# Side-chain edits in a nanobody designed against the LexA DNA-binding domain

The starting design was a nanobody (VHH) of 125 residues, seated with all three of its CDR loops against a largely helical surface of a bacterial LexA repressor DNA-binding domain-containing protein.

Target sequence: MDPLTEKQAACLQAIKTFHRIHGYAPSQSDLMRALGRNHKRSIQQTLAILKRKGAVDWAPGVARSIRAID

Starting nanobody: QVQLVESGGGLVQAGGSLRLACIASGRTSSINVMAWFRQAPGKEREFVAAIWLSDGSAYYGESVKGRFTISRDNAKNTVYLQMNRLKPEDTAVYFCAAIGFFFPDYVDESLVAFWGQGTQVTVSS

Co-folded model of the target and the binder:
């Protein structure tokens, strides 16, 4: 499994932490605010990399379906 | 690795002002938020202020809101805390913190990625 960069690890931890705090999955907008990203494409690119590396998954087109893969 | 070095602490009379600085060095690419925490003797460390490095948006702890201002200079990798109208209860060691992500509704020091060594601020009556 490819290791995560520091930015990718921060995003993964933000996903896990949001779920722990709130009991539901973060939206892309929640992650943008938490990570200080100004453009949705930036967070979408990071999520795509995390999915390719096997760290997260989601249901396409379904809001708040992002989950960490343990 | 990120190293954080604080400066600007000292002794000041109540009602006075101080300006703290925190210089970050090393691999800062994963750091999105810089913050200040403080710890008074015998107390738990408490959140003071945070700033988003991307756009300079700030968030303040209730006890300092309106008196303290956090700012940043990204070209110098430096964050500042301007402390005005200081009170004896502001006496503490002030720590700079580097954070990968920040949720204003859930401030948890265990999520801090890197800490500075701290700088003492003493406010005399």

Residues are numbered sequentially along each chain, without an antibody numbering scheme. In CDR1, S30 hydrogen-bonded to target E6, and N32 to the backbone of target L35. In CDR2, W52 lay against target R33, A34 and G36, where a helix gives way to a loop, and S54 hydrogen-bonded to the backbone of G36. CDR3 supplied a hydrophobic centre, with F101 covering target Q13, A14, T17, A34 and L35, and F103 covering A14, T17, F18 and A34. Between them, F102 made a main-chain hydrogen bond with target A34, while further along Y106 met target I21 and hydrogen-bonded to R20.

All structures and effects on binding described here were computed, and none was measured. Each mutant was made from, and compared with, the best design so far, termed the baseline.

## S30K

What S30K did, in essence, was reduce predicted binding, and the edit was dropped. The serine had rested against target E6 and hydrogen-bonded to it, whereas the lysine mutant could not be placed reliably on the target. Lysine might seem a natural partner for a glutamate, but it is long and flexible, and the neighbouring target K7 carries a like charge. Either feature may have counted against it.

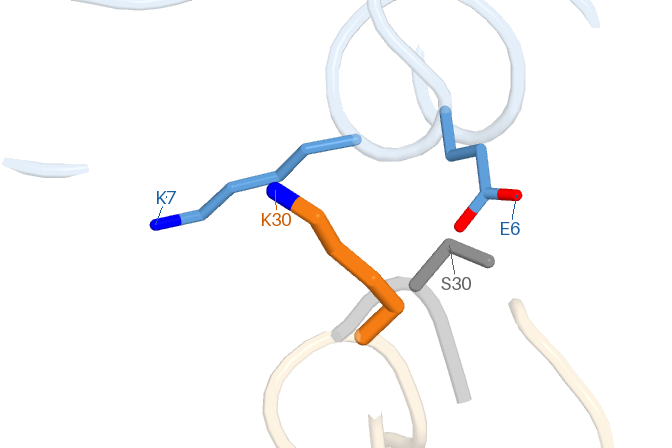
S30K beside target E6 and K7, with the old side chain in gray, the new one in orange and the target's residues in blue. Here and below, any dashes link polar atoms that lie close in one sampled model; the description keeps to bonds found in a majority of the models.

## S54N

When S54N was introduced into the baseline, predicted binding improved, and this mutant became the new baseline. Asparagine preserved the serine's hydrogen bond to the backbone of target G36, and it also settled against that glycine and hydrogen-bonded to target N38. Its amide reaches further than a hydroxyl and offers separate donor and acceptor groups, which probably let it engage more of this polar loop.

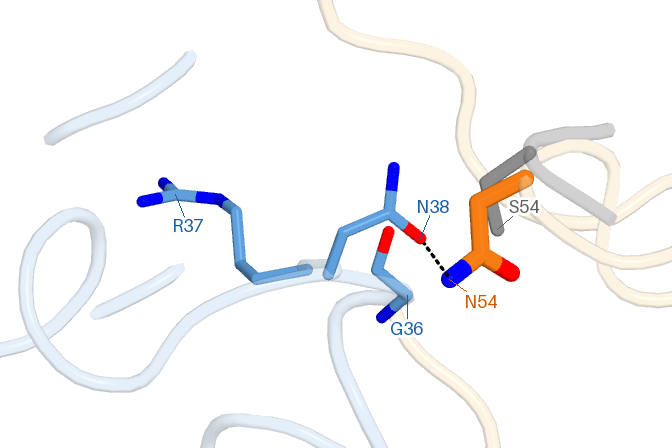
S54N with target G36, R37 and N38.

## N32L

The predicted affinity conferred by N32L trailed that of the baseline by a wide margin, so N32 was retained. The asparagine had lain against target L35 and hydrogen-bonded to its backbone; with leucine, no dependable binding geometry emerged. The two side chains are similar in size, but leucine's cannot form hydrogen bonds, which suggested that the polar contact mattered even beside a hydrophobic target residue.

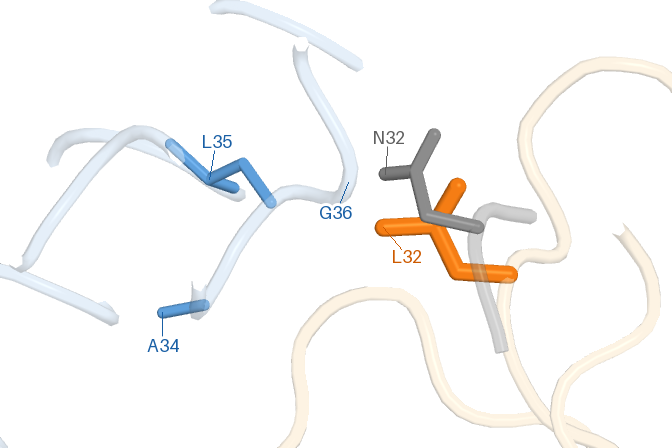
N32L with target A34, L35 and G36.

## F102Y

For the F102Y mutant, binding was expected to be far weaker than the baseline's, and the edit was discarded. F102 had been joined to target A34 through a hydrogen bond between their backbones, and the mutant's position on the target was uncertain. Tyrosine could in principle make the same bond, so the contacts did not explain the loss. The added hydroxyl may have been hard to accommodate without disturbing CDR3.

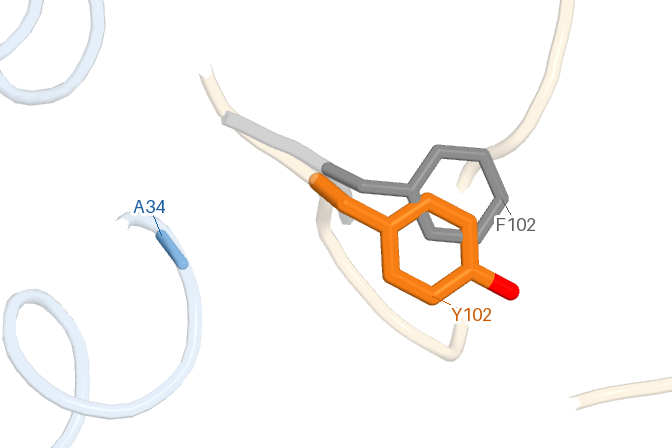
F102Y with target A34.

## Y106M

The effect of Y106M was to lower predicted binding, leaving the baseline in place. Methionine leaned on target I21 as tyrosine had, and a salt bridge appeared between binder D108 and target R20. These contacts alone gave no reason for the decline, although a rigid ring may cover I21 at less entropic cost than a flexible chain does.

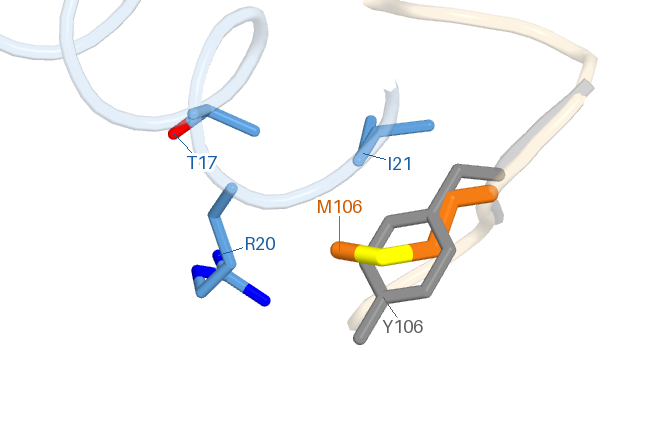
Y106M with target T17, R20 and I21.

## S30Y

With S30Y introduced, modelled binding was essentially unchanged, and the serine was kept. Tyrosine gave up the hydrogen bond to target E6 but lay along both E6 and K7. Broader contact may have compensated for the missing bond, which did not appear to be indispensable.

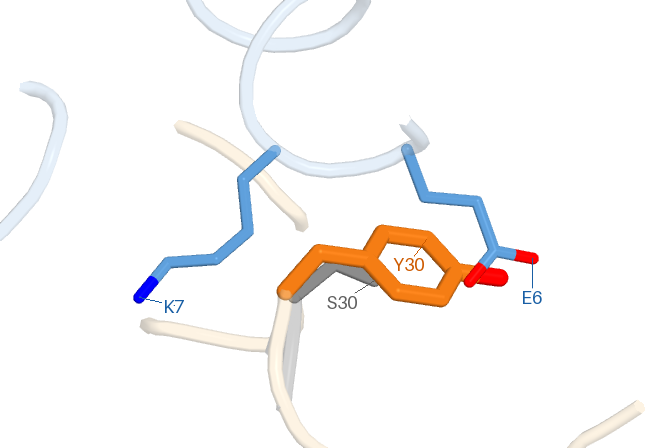
S30Y with target E6 and K7.

## F102L

The computed affinity conferred by F102L roughly equalled that of the baseline, and the edit was not adopted. Leucine maintained the main-chain hydrogen bond with target A34, and binder W52 gained a hydrogen bond to the backbone of the same residue. Taken with F102Y, this suggested that position 102 did not need an aromatic ring, and that it accepted a smaller nonpolar side chain more readily than a longer one with a polar tip.

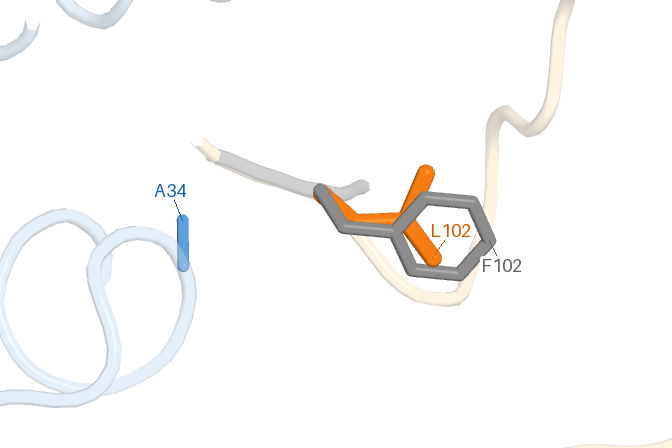
F102L with target A34.

## W52F

The W52F mutant was expected to bind more strongly than the baseline, and the edit was carried forward alongside S54N. In the baseline model, the tryptophan had hydrogen-bonded to the backbone of target R33, rather than lying across the helix end as it had at the start. Phenylalanine could not make that bond but fitted against target R33, A34 and G36. The smaller ring plausibly sat more snugly on a surface where alanine and glycine leave the backbone accessible.

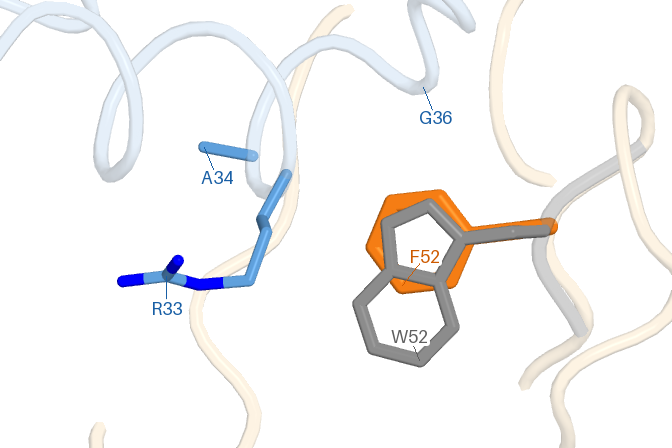
W52F with target R33, A34 and G36.

## N32W

What N32W did was cut predicted binding sharply, and it was rejected. In place of the asparagine's close contact and backbone hydrogen bond with target L35, there was no arrangement that could be trusted. Tryptophan can donate a hydrogen bond, but from a much bulkier group and with different geometry. Together with N32L, this pointed to a need for a compact polar side chain.

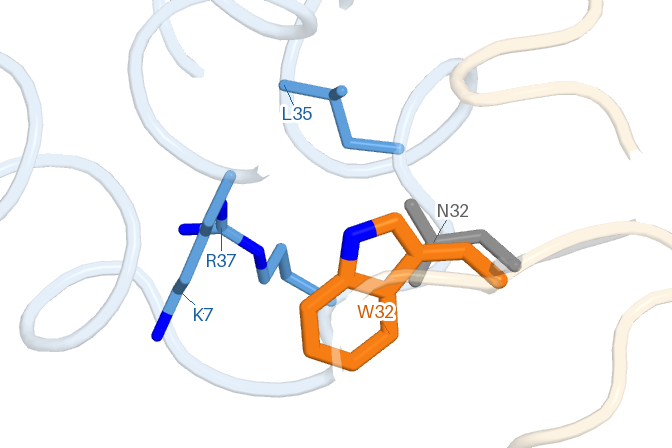
N32W with target K7, L35 and R37.

## G100Y and E109P

When G100Y and E109P were introduced together, predicted binding improved, and both joined W52F and S54N in the baseline. The glycine had only grazed target A10, A34 and L35, whereas tyrosine rested against A10. Position 109 made no persistent contact with the target before or after. Elsewhere, binder L111 came into contact with target T17, and binder Y106 lost its hydrogen bond to target R20, a bond seen in only some of the earlier models.

The tyrosine may have filled vacant space over the small alanine, and the proline may have restricted the conformation of CDR3. Neither edit was tested alone, so the gain could not be assigned to either.

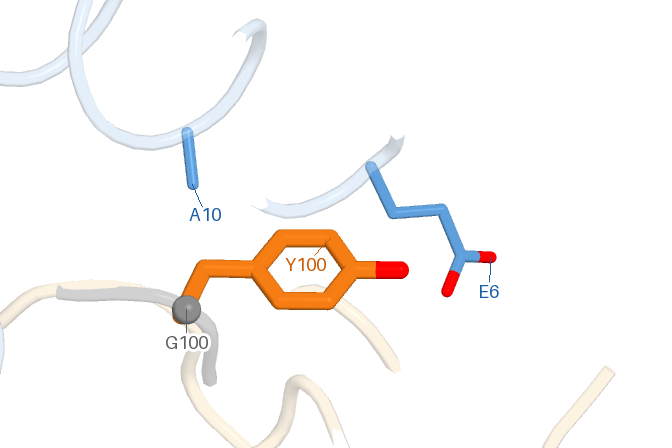
G100Y with target E6 and A10.

## F52L

The modelled affinity conferred by F52L fell far below that of the baseline, and F52 stayed. Where phenylalanine had covered target R33, A34 and G36, leucine merely brushed R33. The benefit of W52F was therefore unlikely to reflect a simple preference for smaller residues. This surface seemed to call for the reach and flat face of a ring, with phenylalanine the better fit of the two aromatics.

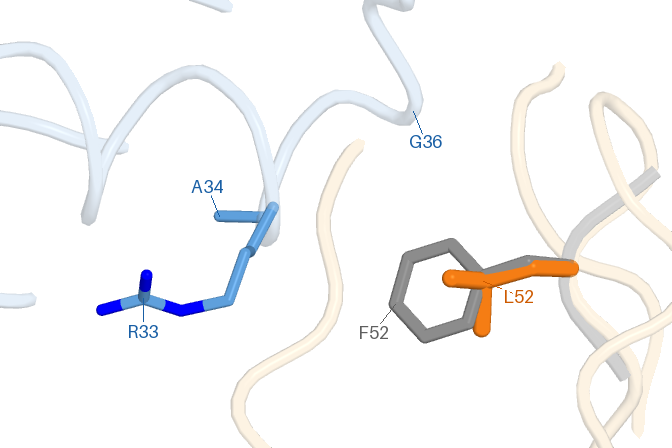
F52L with target R33, A34 and G36.

## S29T

For the S29T mutant, binding was expected to be on par with the baseline's, and the edit was not retained. Serine and threonine each made only glancing contact with target K7. At the rim of the interface, the extra methyl group apparently found little to engage or obstruct.

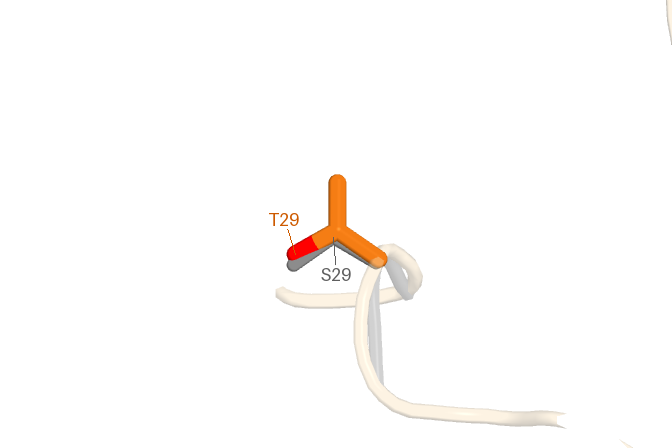
S29T, with no target residue near enough to be drawn.

## S30I and N54Q

What S30I and N54Q did jointly was reduce predicted binding greatly, and neither was kept. Isoleucine remained against target E6 but could not hydrogen-bond to it. Glutamine touched target N38 but lost the asparagine's hydrogen bonds to G36 and N38, along with its close fit against G36. An additional methylene may have carried the amide past its partners. S30Y had indicated that the E6 bond could be spared, but isoleucine lacked the tyrosine's contact with target K7, so either edit or both could have been responsible.

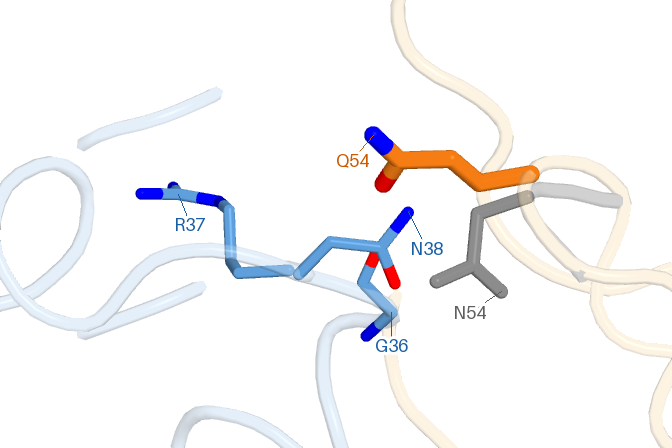
N54Q with target G36, R37 and N38.

## Y100R

Introducing Y100R left computed binding essentially as it was, and tyrosine remained in the baseline. Arginine lay against target A10 as the ring had, presumably through its aliphatic stem, and showed no salt bridge to the nearby target E6. The position thus appeared to tolerate quite different side chains that could reach A10.

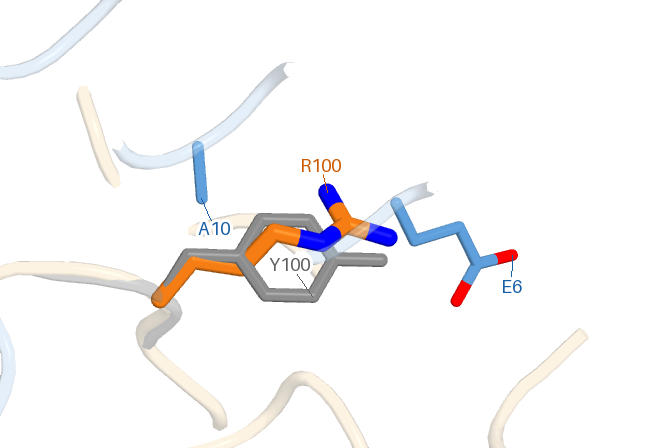
Y100R with target E6 and A10.

## F103Y

The predicted affinity conferred by F103Y approximately matched that of the baseline, which was left unchanged. Phenylalanine had nestled among target A14, T17, F18, I21 and A34. Tyrosine stayed against T17, F18 and A34, but exchanged the packing with A14 and I21 for a hydrogen bond to the A14 backbone. That bond may have just offset the lost packing and the cost of desolvating a hydroxyl.

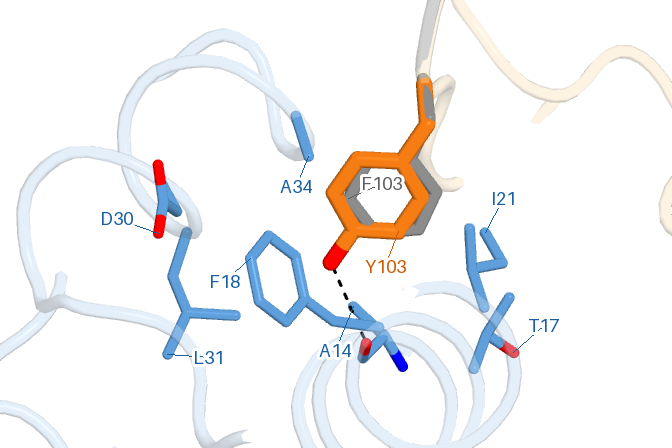
F103Y with target A14, T17, F18, I21, D30, L31 and A34.

## N54S and F101L

For the mutant combining N54S and F101L, binding was expected to be far weaker than the baseline's, and both edits were discarded. N54 had hydrogen-bonded to target G36 and N38, and F101 had spanned target Q13, A14, T17, A34 and L35, but the mutant had no well-defined placement. The return to serine undid an earlier gain, and leucine may have been too small to bridge the helices as the ring had. The separate cost of F101L remained unknown.

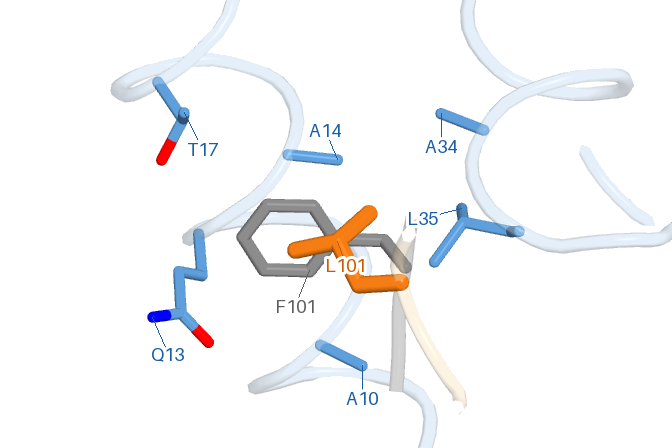
F101L with target A10, Q13, A14, T17, A34 and L35.

## W52F, S54N, G100Y and E109P combined

The best design overall carried W52F, S54N, G100Y and E109P. It was predicted to bind far better than the starting nanobody, and its interface was modelled with confidence.

Final nanobody: QVQLVESGGGLVQAGGSLRLACIASGRTSSINVMAWFRQAPGKEREFVAAIFLNDGSAYYGESVKGRFTISRDNAKNTVYLQMNRLKPEDTAVYFCAAIYFFFPDYVDPSLVAFWGQGTQVTVSS

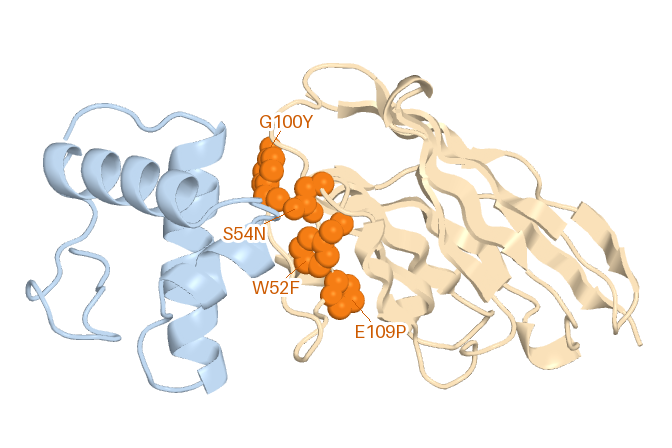
The whole final complex, with the target in pale blue, the binder in pale orange and the side chains that differ from the start as orange spheres.

Taken together, the predictions favoured a binder that covered the target's helices with hydrophobic side chains and met the backbone around L35 and G36 with short polar ones. Binder F101 and F103 formed the hydrophobic centre over target A14, T17 and A34, with tyrosine tolerated at 103. Around them, phenylalanine was preferred at binder position 52 and tyrosine over methionine at 106, while L111 added contact with target T17. Asparagine was the favoured polar residue at both 32 and 54. Tyrosine or arginine at 100 served comparably over target A10, each assessed only alongside P109.

Other binder positions allowed some latitude: serine or threonine at 29, serine or tyrosine at 30, and phenylalanine or leucine at 102, where the contact ran through the main chain. The predictions argued against lysine at 30, and strongly against leucine or tryptophan at 32, leucine at 52 and tyrosine at 102, as well as the pairings of S30I with N54Q and of N54S with F101L.